An arginine on a strand of the target, an NlpC/P60 domain-containing protein from Burkholderiales, lay where the two chains of an antibody Fv met. A heavy-chain phenylalanine packed against it and a light-chain asparagine hydrogen-bonded to it, while other heavy-chain residues covered a neighbouring helix.

Target: MSTAMREQIVAEAMSWLGTPYHHHGRVKGAGVDCAQILLAVYADALQIAPALDVGNYSTQWHLHRSEEVYLAWLAEAGAVQVEQPQPGDMAMWRFGRTFSHSGICVGEGEFVHAYVSLGVVRTRITEAPLEGREVQYWSILK

Starting Fv: VH: QVQLVQSGAEVKKPGASVKVSCKAFGYTFTVYFIHWVRQAPGQGLEWVGWILPYKGYTNYAQKFQGRVTMTRDTSISTAYMELSRLRSDDTAVYYCARLSYRYFVLAIWGQGTMVTVSS VL: DIQMTQSPSSVSASVGDRVTIACRASESVGFSLNWYQQRPGKAPQLLIYAASRLASGVPSRFSGSGSGTDFTLTINSLQPEDFATYYCQQNRYGRITFGGGTKLEIK

Here is the predicted structure of the unmutated complex.
Amino acid sequence: MSTAMREQIVAEAMSWLGTPYHHHGRVKGAGVDCAQILLAVYADALQIAPALDVGNYSTQWHLHRSEEVYLAWLAEAGAVQVEQPQPGDMAMWRFGRTFSHSGICVGEGEFVHAYVSLGVVRTRITEAPLEGREVQYWSILK
Amino acid sequence: QVQLVQSGAEVKKPGASVKVSCKAFGYTFTVYFIHWVRQAPGQGLEWVGWILPYKGYTNYAQKFQGRVTMTRDTSISTAYMELSRLRSDDTAVYYCARLSYRYFVLAIWGQGTMVTVSS
Amino acid sequence: DIQMTQSPSSVSASVGDRVTIACRASESVGFSLNWYQQRPGKAPQLLIYAASRLASGVPSRFSGSGSGTDFTLTINSLQPEDFATYYCQQNRYGRITFGGGTKLEIK
């Protein structure tokens, strides 16, 4: 059921590599941020219209105190937390007080994510800037 | 078996265009990137760009931007690379190669297509 | 685009020798560095991926090391079939660049 969908999500995520980082951006090749790349990939790969506007947020929203706004958005969109990621699943990393940084699993312990100093890059979970950070995995494909 | 089979050798004059084909066998064509890499005689490998067939997304090396167009026909599992305004230093073997997601490497290569540009 | 500089451009060595080839990136590529072997008249073949991991079927006399900007391919106890050209290749940001190549000639 989901193997072909997972391959499409991975292919779509990989097509964003090299896109520069831009707060609130969602334009392949021109600019994207860590939340907007997830919306774009899942919308394009699965034709799922984004149900939620992630709102107007600052580039420093990971410094907001106790509210897990991003995790709440994932749950409302129908994602469920999983123990181990498969290709096409999402990862959420804690940056500061909340789980505020996101990426897409592409297999082999690697994730595609938009990071402020790097743009869209494929990064091992064991390398900076992801190394050592608390992580949760989420799947919309169950 | 997974393989890529390319079109035959071409001889062109300066200023012309060439279109090389790459037919894929043995896998789901639409969801794997096809990269194009060329090699001038006695020279190194040079990346030209990639295409992702299912939506036709492309990305070209800066050197070729404006002169290269990559397309595909998903009904026959075939990718194409067209290079325009040819000049003698475009003489090269042109390879297509498929990206493997297991290691994120170019694991499967076509046999190469010699393109000769001469007056 | 990220420039990859290989050195030396060629090397002559004897069977049984140890050969070291260097590759330097113009900016960090993390571990996203591959090595390819190309024999005359053939398409390149994957040798090492992720800087240090041997591809399937590659003899243990080959090894890779490095991260970031500086990488090394080592061939321990050179064999006649190792006569080829070797290329490093980065793929960190979805745009590939190759090193200029190192031609290995056996004396």

All structures and binding effects here were computed rather than measured. Residues are numbered sequentially along each chain, and each variant was compared with the template, the best design up to that point.

## Heavy-chain V31F

Heavy-chain V31F was predicted to weaken binding. The CDR-H1 valine had rested against E7 and Q8 of the target helix. The variant could not be placed reliably, but a phenyl ring may have been too bulky there.

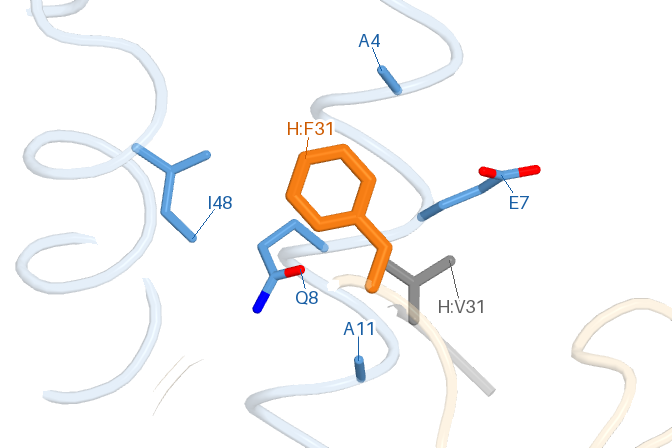
Heavy-chain V31F, with the old side chain gray, the new one orange, and target residues including E7 and Q8 blue. These views use one predicted model apiece and draw its polar contacts as dashes; a bond that most other predictions lack is treated as absent in the text.

## Heavy-chain V31N+F33A

With heavy-chain V31N+F33A, the computed verdict was severe impairment, and the pose was uncertain. The valine had touched target E7 and Q8, and the phenylalanine had covered A11, M14 and S15. Both mutations removed nonpolar surface, so either could have contributed.

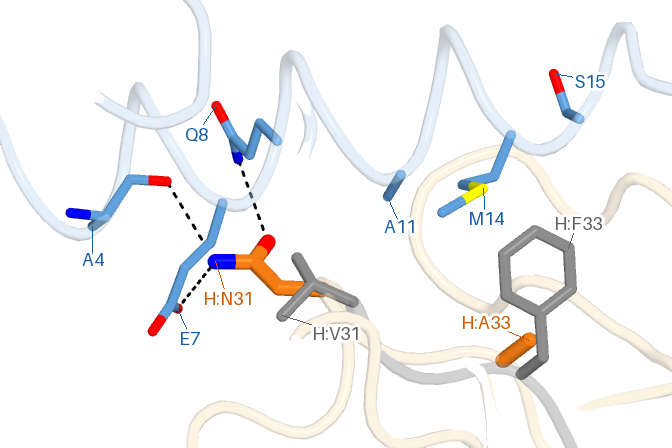
Heavy-chain V31N+F33A beside target E7, Q8, A11, M14 and S15.

## Heavy-chain L52Q

When heavy-chain L52Q was introduced, predicted affinity fell sharply. The CDR-H2 leucine had packed against target A11. No dependable pose emerged, though a polar amide was plausibly a poor partner for that methyl group.

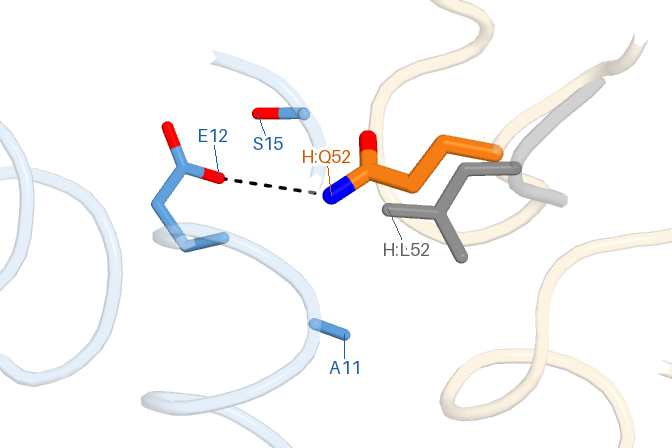
Heavy-chain L52Q near target A11, E12 and S15.

## Heavy-chain F104K

Adding heavy-chain F104K made modelled binding far weaker and left the pose unresolved. The CDR-H3 ring had nestled among target M14, V106, E110 and R122. Lysine presumably gave up that broad packing and brought a positive charge near the arginine.

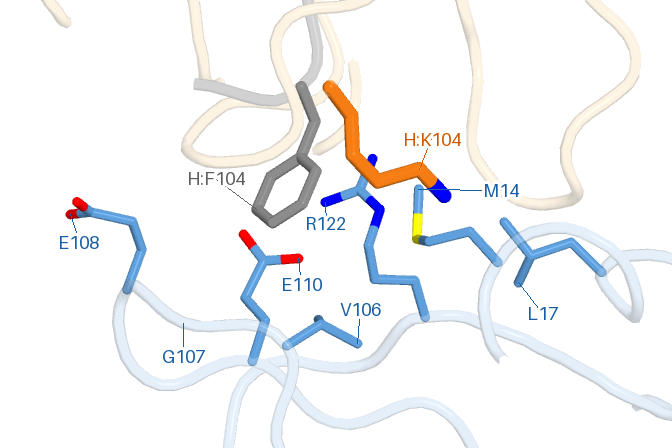
Heavy-chain F104K laid onto the template's pose, among target M14, V106, E110 and R122.

## Heavy-chain K55R + light-chain R92E

Heavy-chain K55R + light-chain R92E weakened predicted binding, with no trustworthy pose. The lysine had bonded to both the backbone and carboxylate of target D44. The arginine had packed against target V121 and formed a salt bridge with E127. Charge reversal beside E127 was a plausible cause, but it was not isolated.

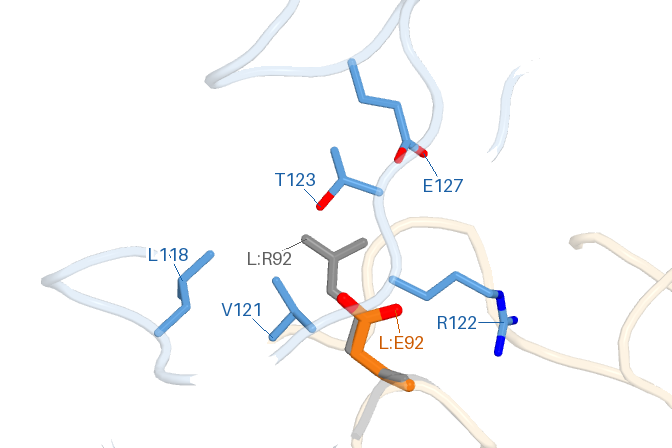
Light-chain R92E near target V121, R122 and E127.

## Heavy-chain Y57R + light-chain R92Y

For heavy-chain Y57R + light-chain R92Y, the prediction was a large impairment. Heavy-chain Y57 had hydrogen-bonded to target E12 and lain against E12, S15 and K28. The pair removed both this ring and the light-chain charge paired with target E127. The new contacts were too uncertain to interpret.

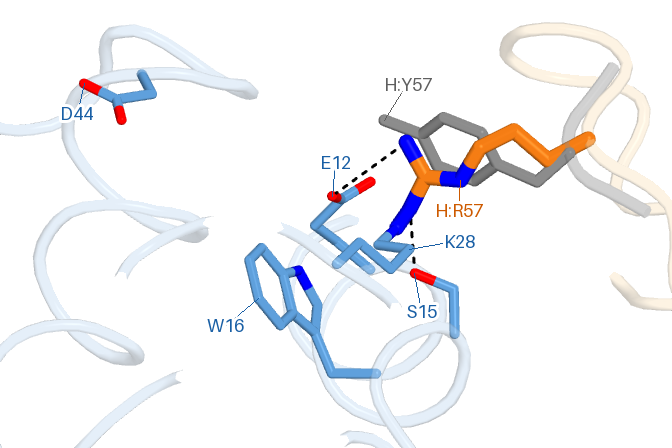
Heavy-chain Y57R beside target E12, S15 and K28.

## Light-chain F31S+S32N

When light-chain F31S+S32N entered CDR-L1, predicted affinity rose. The phenylalanine had leaned on target R124, and the old serine had only grazed R122. The new S31 hydrogen-bonded to target R124 and E127, while the new N32 bonded to the backbone of target R122.

Elsewhere, heavy-chain F104 gained contact with target G107, and light-chain R92 lost its contacts with target V121 and E127. Polar side chains apparently suited this charged edge, although neither mutation could be credited alone. This variant became the template.

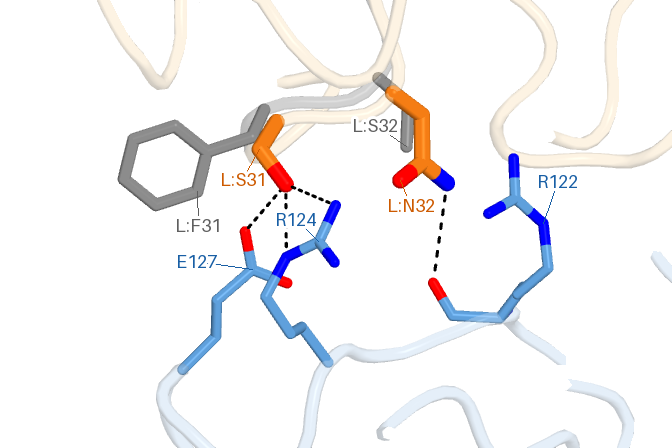
Light-chain F31S+S32N with target R122, R124 and E127.

## Heavy-chain V105A

Adding heavy-chain V105A made computed binding tighter, and it was carried forward. Neither side chain touched the target consistently, so the contacts did not explain the gain.

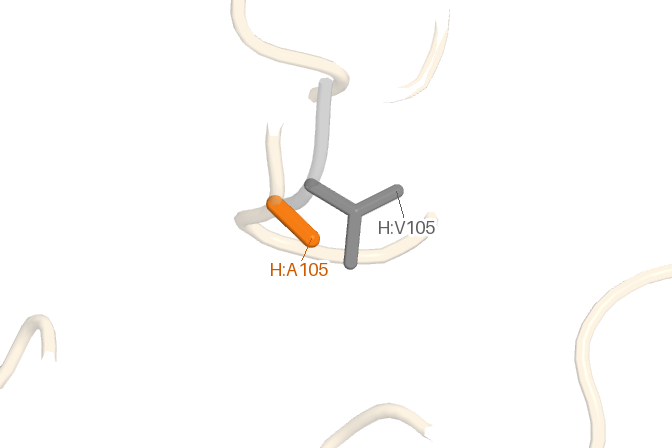
Heavy-chain V105A, with no target residue close enough to be drawn.

## Heavy-chain F33N

Heavy-chain F33N greatly weakened predicted binding, and no reliable placement was found. A small polar amide probably could not replace the ring spanning target A11, M14 and S15. This single mutation showed that the position mattered by itself.

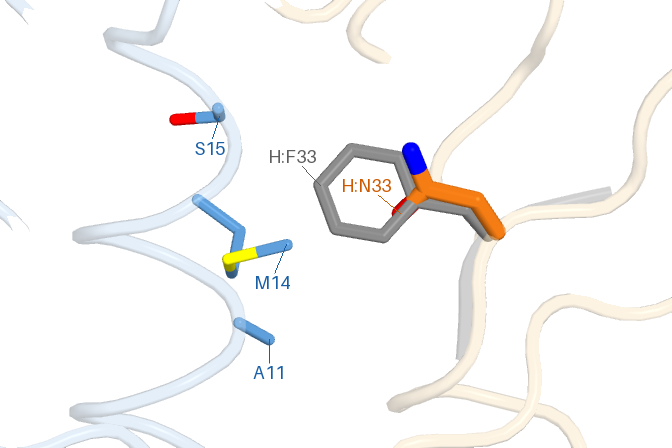
Heavy-chain F33N facing target A11, M14 and S15.

## Heavy-chain F33L+F104L

With heavy-chain F33L+F104L, the modelled verdict was severe impairment, without a settled pose. Both rings had touched target M14, the first also covering A11 and S15, the second V106, G107, E110 and R122. Since leucine is also hydrophobic, ring size or shape probably mattered at one or both positions.

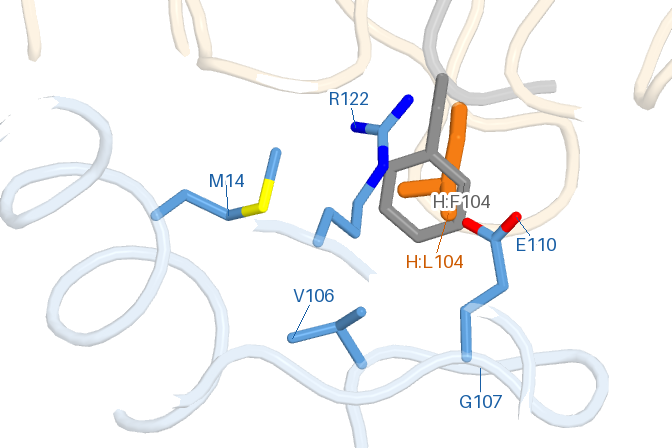
Heavy-chain F104L among target M14, V106, G107, E110 and R122.

## Heavy-chain T58P + light-chain R92Y

When heavy-chain T58P + light-chain R92Y was introduced, predicted affinity fell. The tyrosine packed against target V121, as the arginine did in this template, and light-chain N32 gained a hydrogen bond to target R122. Neither threonine nor proline made lasting target contact, but heavy-chain Y57 and Y101 lost packing against target E12 and A11, respectively. Proline may have disturbed CDR-H2, though its effect was not separated.

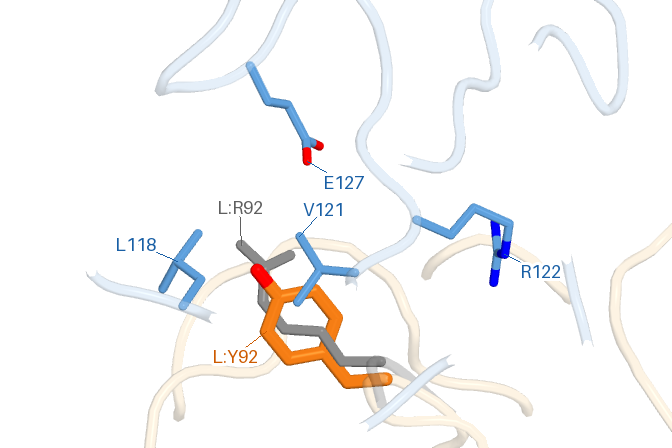
Light-chain R92Y near target L118, V121, R122 and E127.

## Light-chain S31R+R53S

Adding light-chain S31R+R53S left modelled binding about the same, and the template stood. The new arginine kept a backbone hydrogen bond to target E127 but replaced the serine's side-chain bond with packing. Heavy-chain K55 gained a bond to the backbone of target A45. One positive charge arrived near target R124 as another left, so the effects may have cancelled.

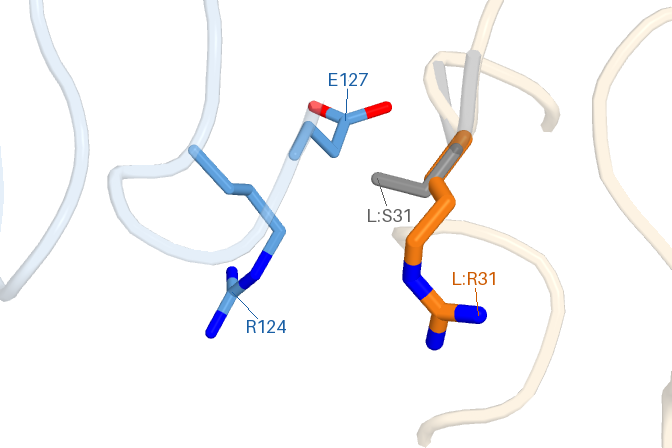
Light-chain S31R beside target R124 and E127.

## Light-chain N91D

Light-chain N91D greatly improved predicted binding and joined the template. The CDR-L3 asparagine had by now only brushed target R122, whereas aspartate formed a salt bridge with it. Heavy-chain K55 also gained a hydrogen bond to the backbone of target A45, and light-chain S31 lost its backbone bond to target E127. Because asparagine and aspartate are nearly alike in shape, charge complementarity was the likeliest explanation.

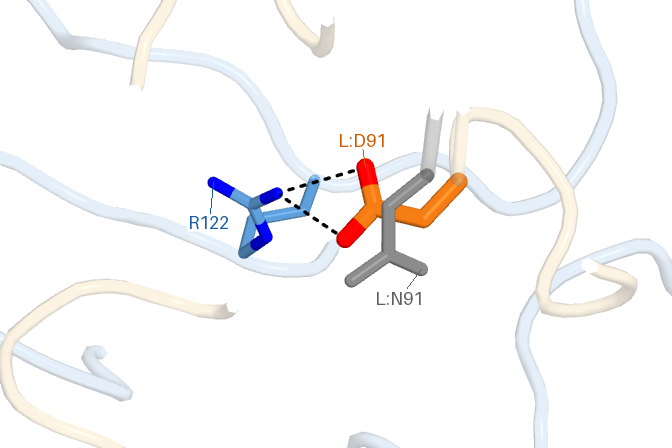
Light-chain N91D with target R122.

## Light-chain R53K

For light-chain R53K, the computed verdict was essentially no change, and arginine was retained. Lysine lost the CDR-L2 packing against target R124 but kept a like charge beside it, suggesting that this packing contributed little.

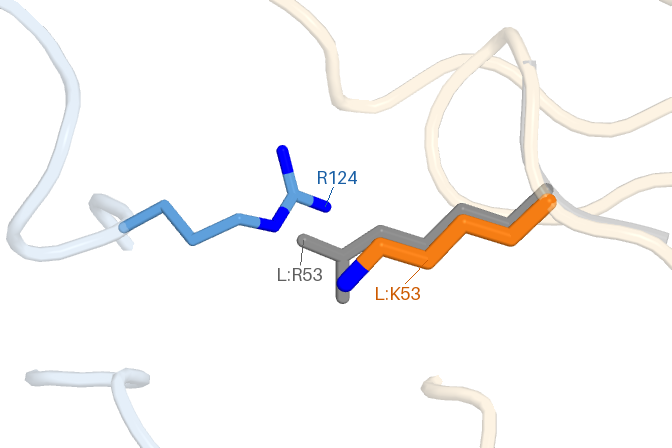
Light-chain R53K next to target R124.

## Light-chain S31G

When light-chain S31G was introduced, predicted affinity held, and serine stayed. Glycine gave up the hydrogen bonds to target R124 and E127, keeping only a glancing contact with E127. The earlier CDR-L1 gain may therefore have owed more to removing phenylalanine or adding asparagine than to the serine hydroxyl.

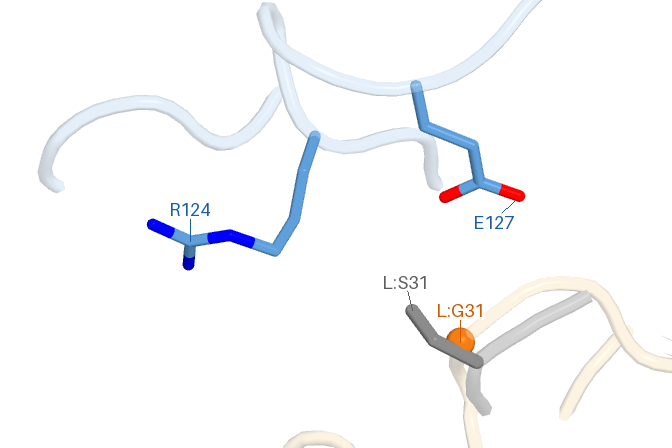
Light-chain S31G near target R124 and E127.

## Heavy-chain Y54I

Adding heavy-chain Y54I made little difference to modelled binding, and it was not kept. A hydrogen bond to target E12 gave way to packing against Q8, apparently an even trade.

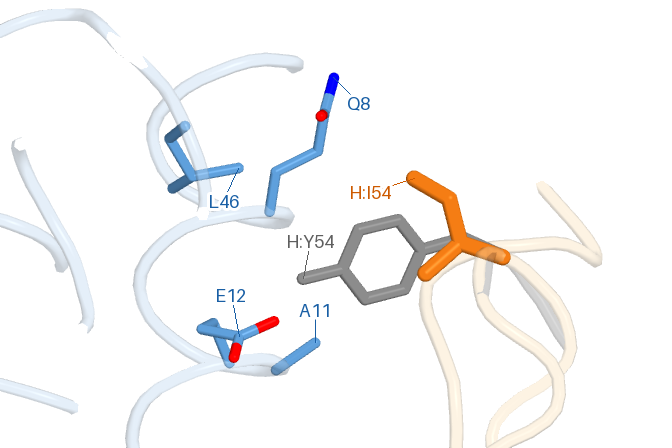
Heavy-chain Y54I beside target Q8, A11, E12 and L46.

## Light-chain R92E+G94A

Light-chain R92E+G94A sharply weakened predicted binding. Glutamate only skimmed target V121 and R122, where arginine had packed against V121. Alanine pressed on target L17, which glycine had scarcely reached. Light-chain Y93 lost contact with target G18 and V121, and heavy-chain F33 with target A11. The reversed charge, the added methyl or both may have shifted CDR-L3.

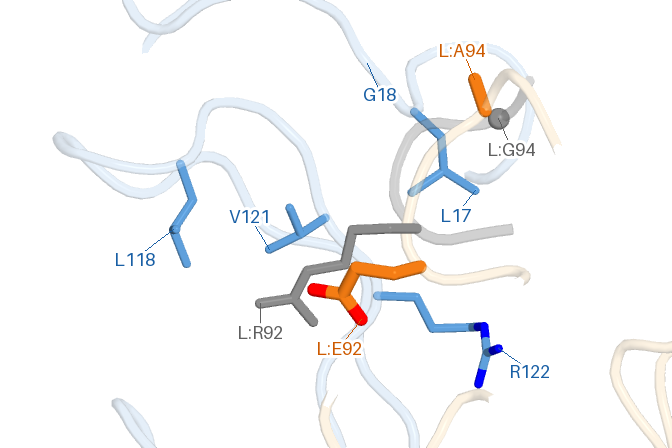
Light-chain R92E+G94A with target L17, G18, V121 and R122.

## What the predictions favored

The best design combined heavy-chain V105A with light-chain F31S+S32N+N91D. It had a confidently modelled interface and was predicted to bind far better than the starting Fv.

Final Fv: VH: QVQLVQSGAEVKKPGASVKVSCKAFGYTFTVYFIHWVRQAPGQGLEWVGWILPYKGYTNYAQKFQGRVTMTRDTSISTAYMELSRLRSDDTAVYYCARLSYRYFALAIWGQGTMVTVSS VL: DIQMTQSPSSVSASVGDRVTIACRASESVGSNLNWYQQRPGKAPQLLIYAASRLASGVPSRFSGSGSGTDFTLTINSLQPEDFATYYCQQDRYGRITFGGGTKLEIK

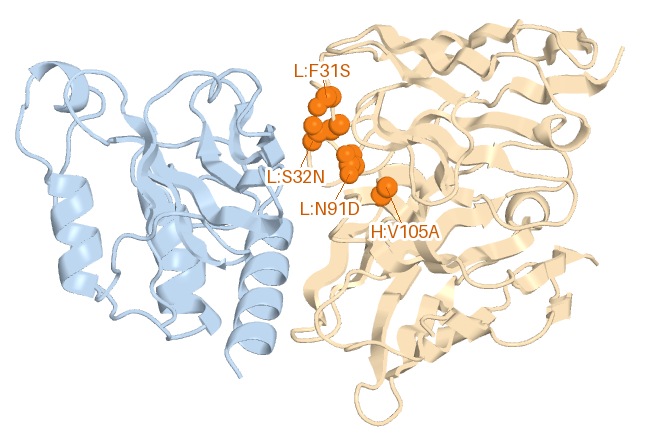
The final complex, with the target pale blue, the binder pale orange, and side chains that differ from the start as orange spheres.

In the heavy chain, the predictions favored aromatic rings at 33 and 104 around target M14, leucine at 52 against target A11, compact valine at 31 and alanine at 105. In the light chain, they favored aspartate at 91 paired with target R122, and a small residue at 31 together with asparagine at 32, which bonded to that arginine's backbone. Heavy-chain 54 and light-chain 31 and 53 tolerated some variation.

The predictions argued against polar or charged replacements at heavy-chain 33, 52 and 104, and against a bulky ring at heavy-chain 31. They also supported keeping heavy-chain K55, Y57 and T58 and light-chain R92 and G94, with less certainty because each was mutated only as part of a pair.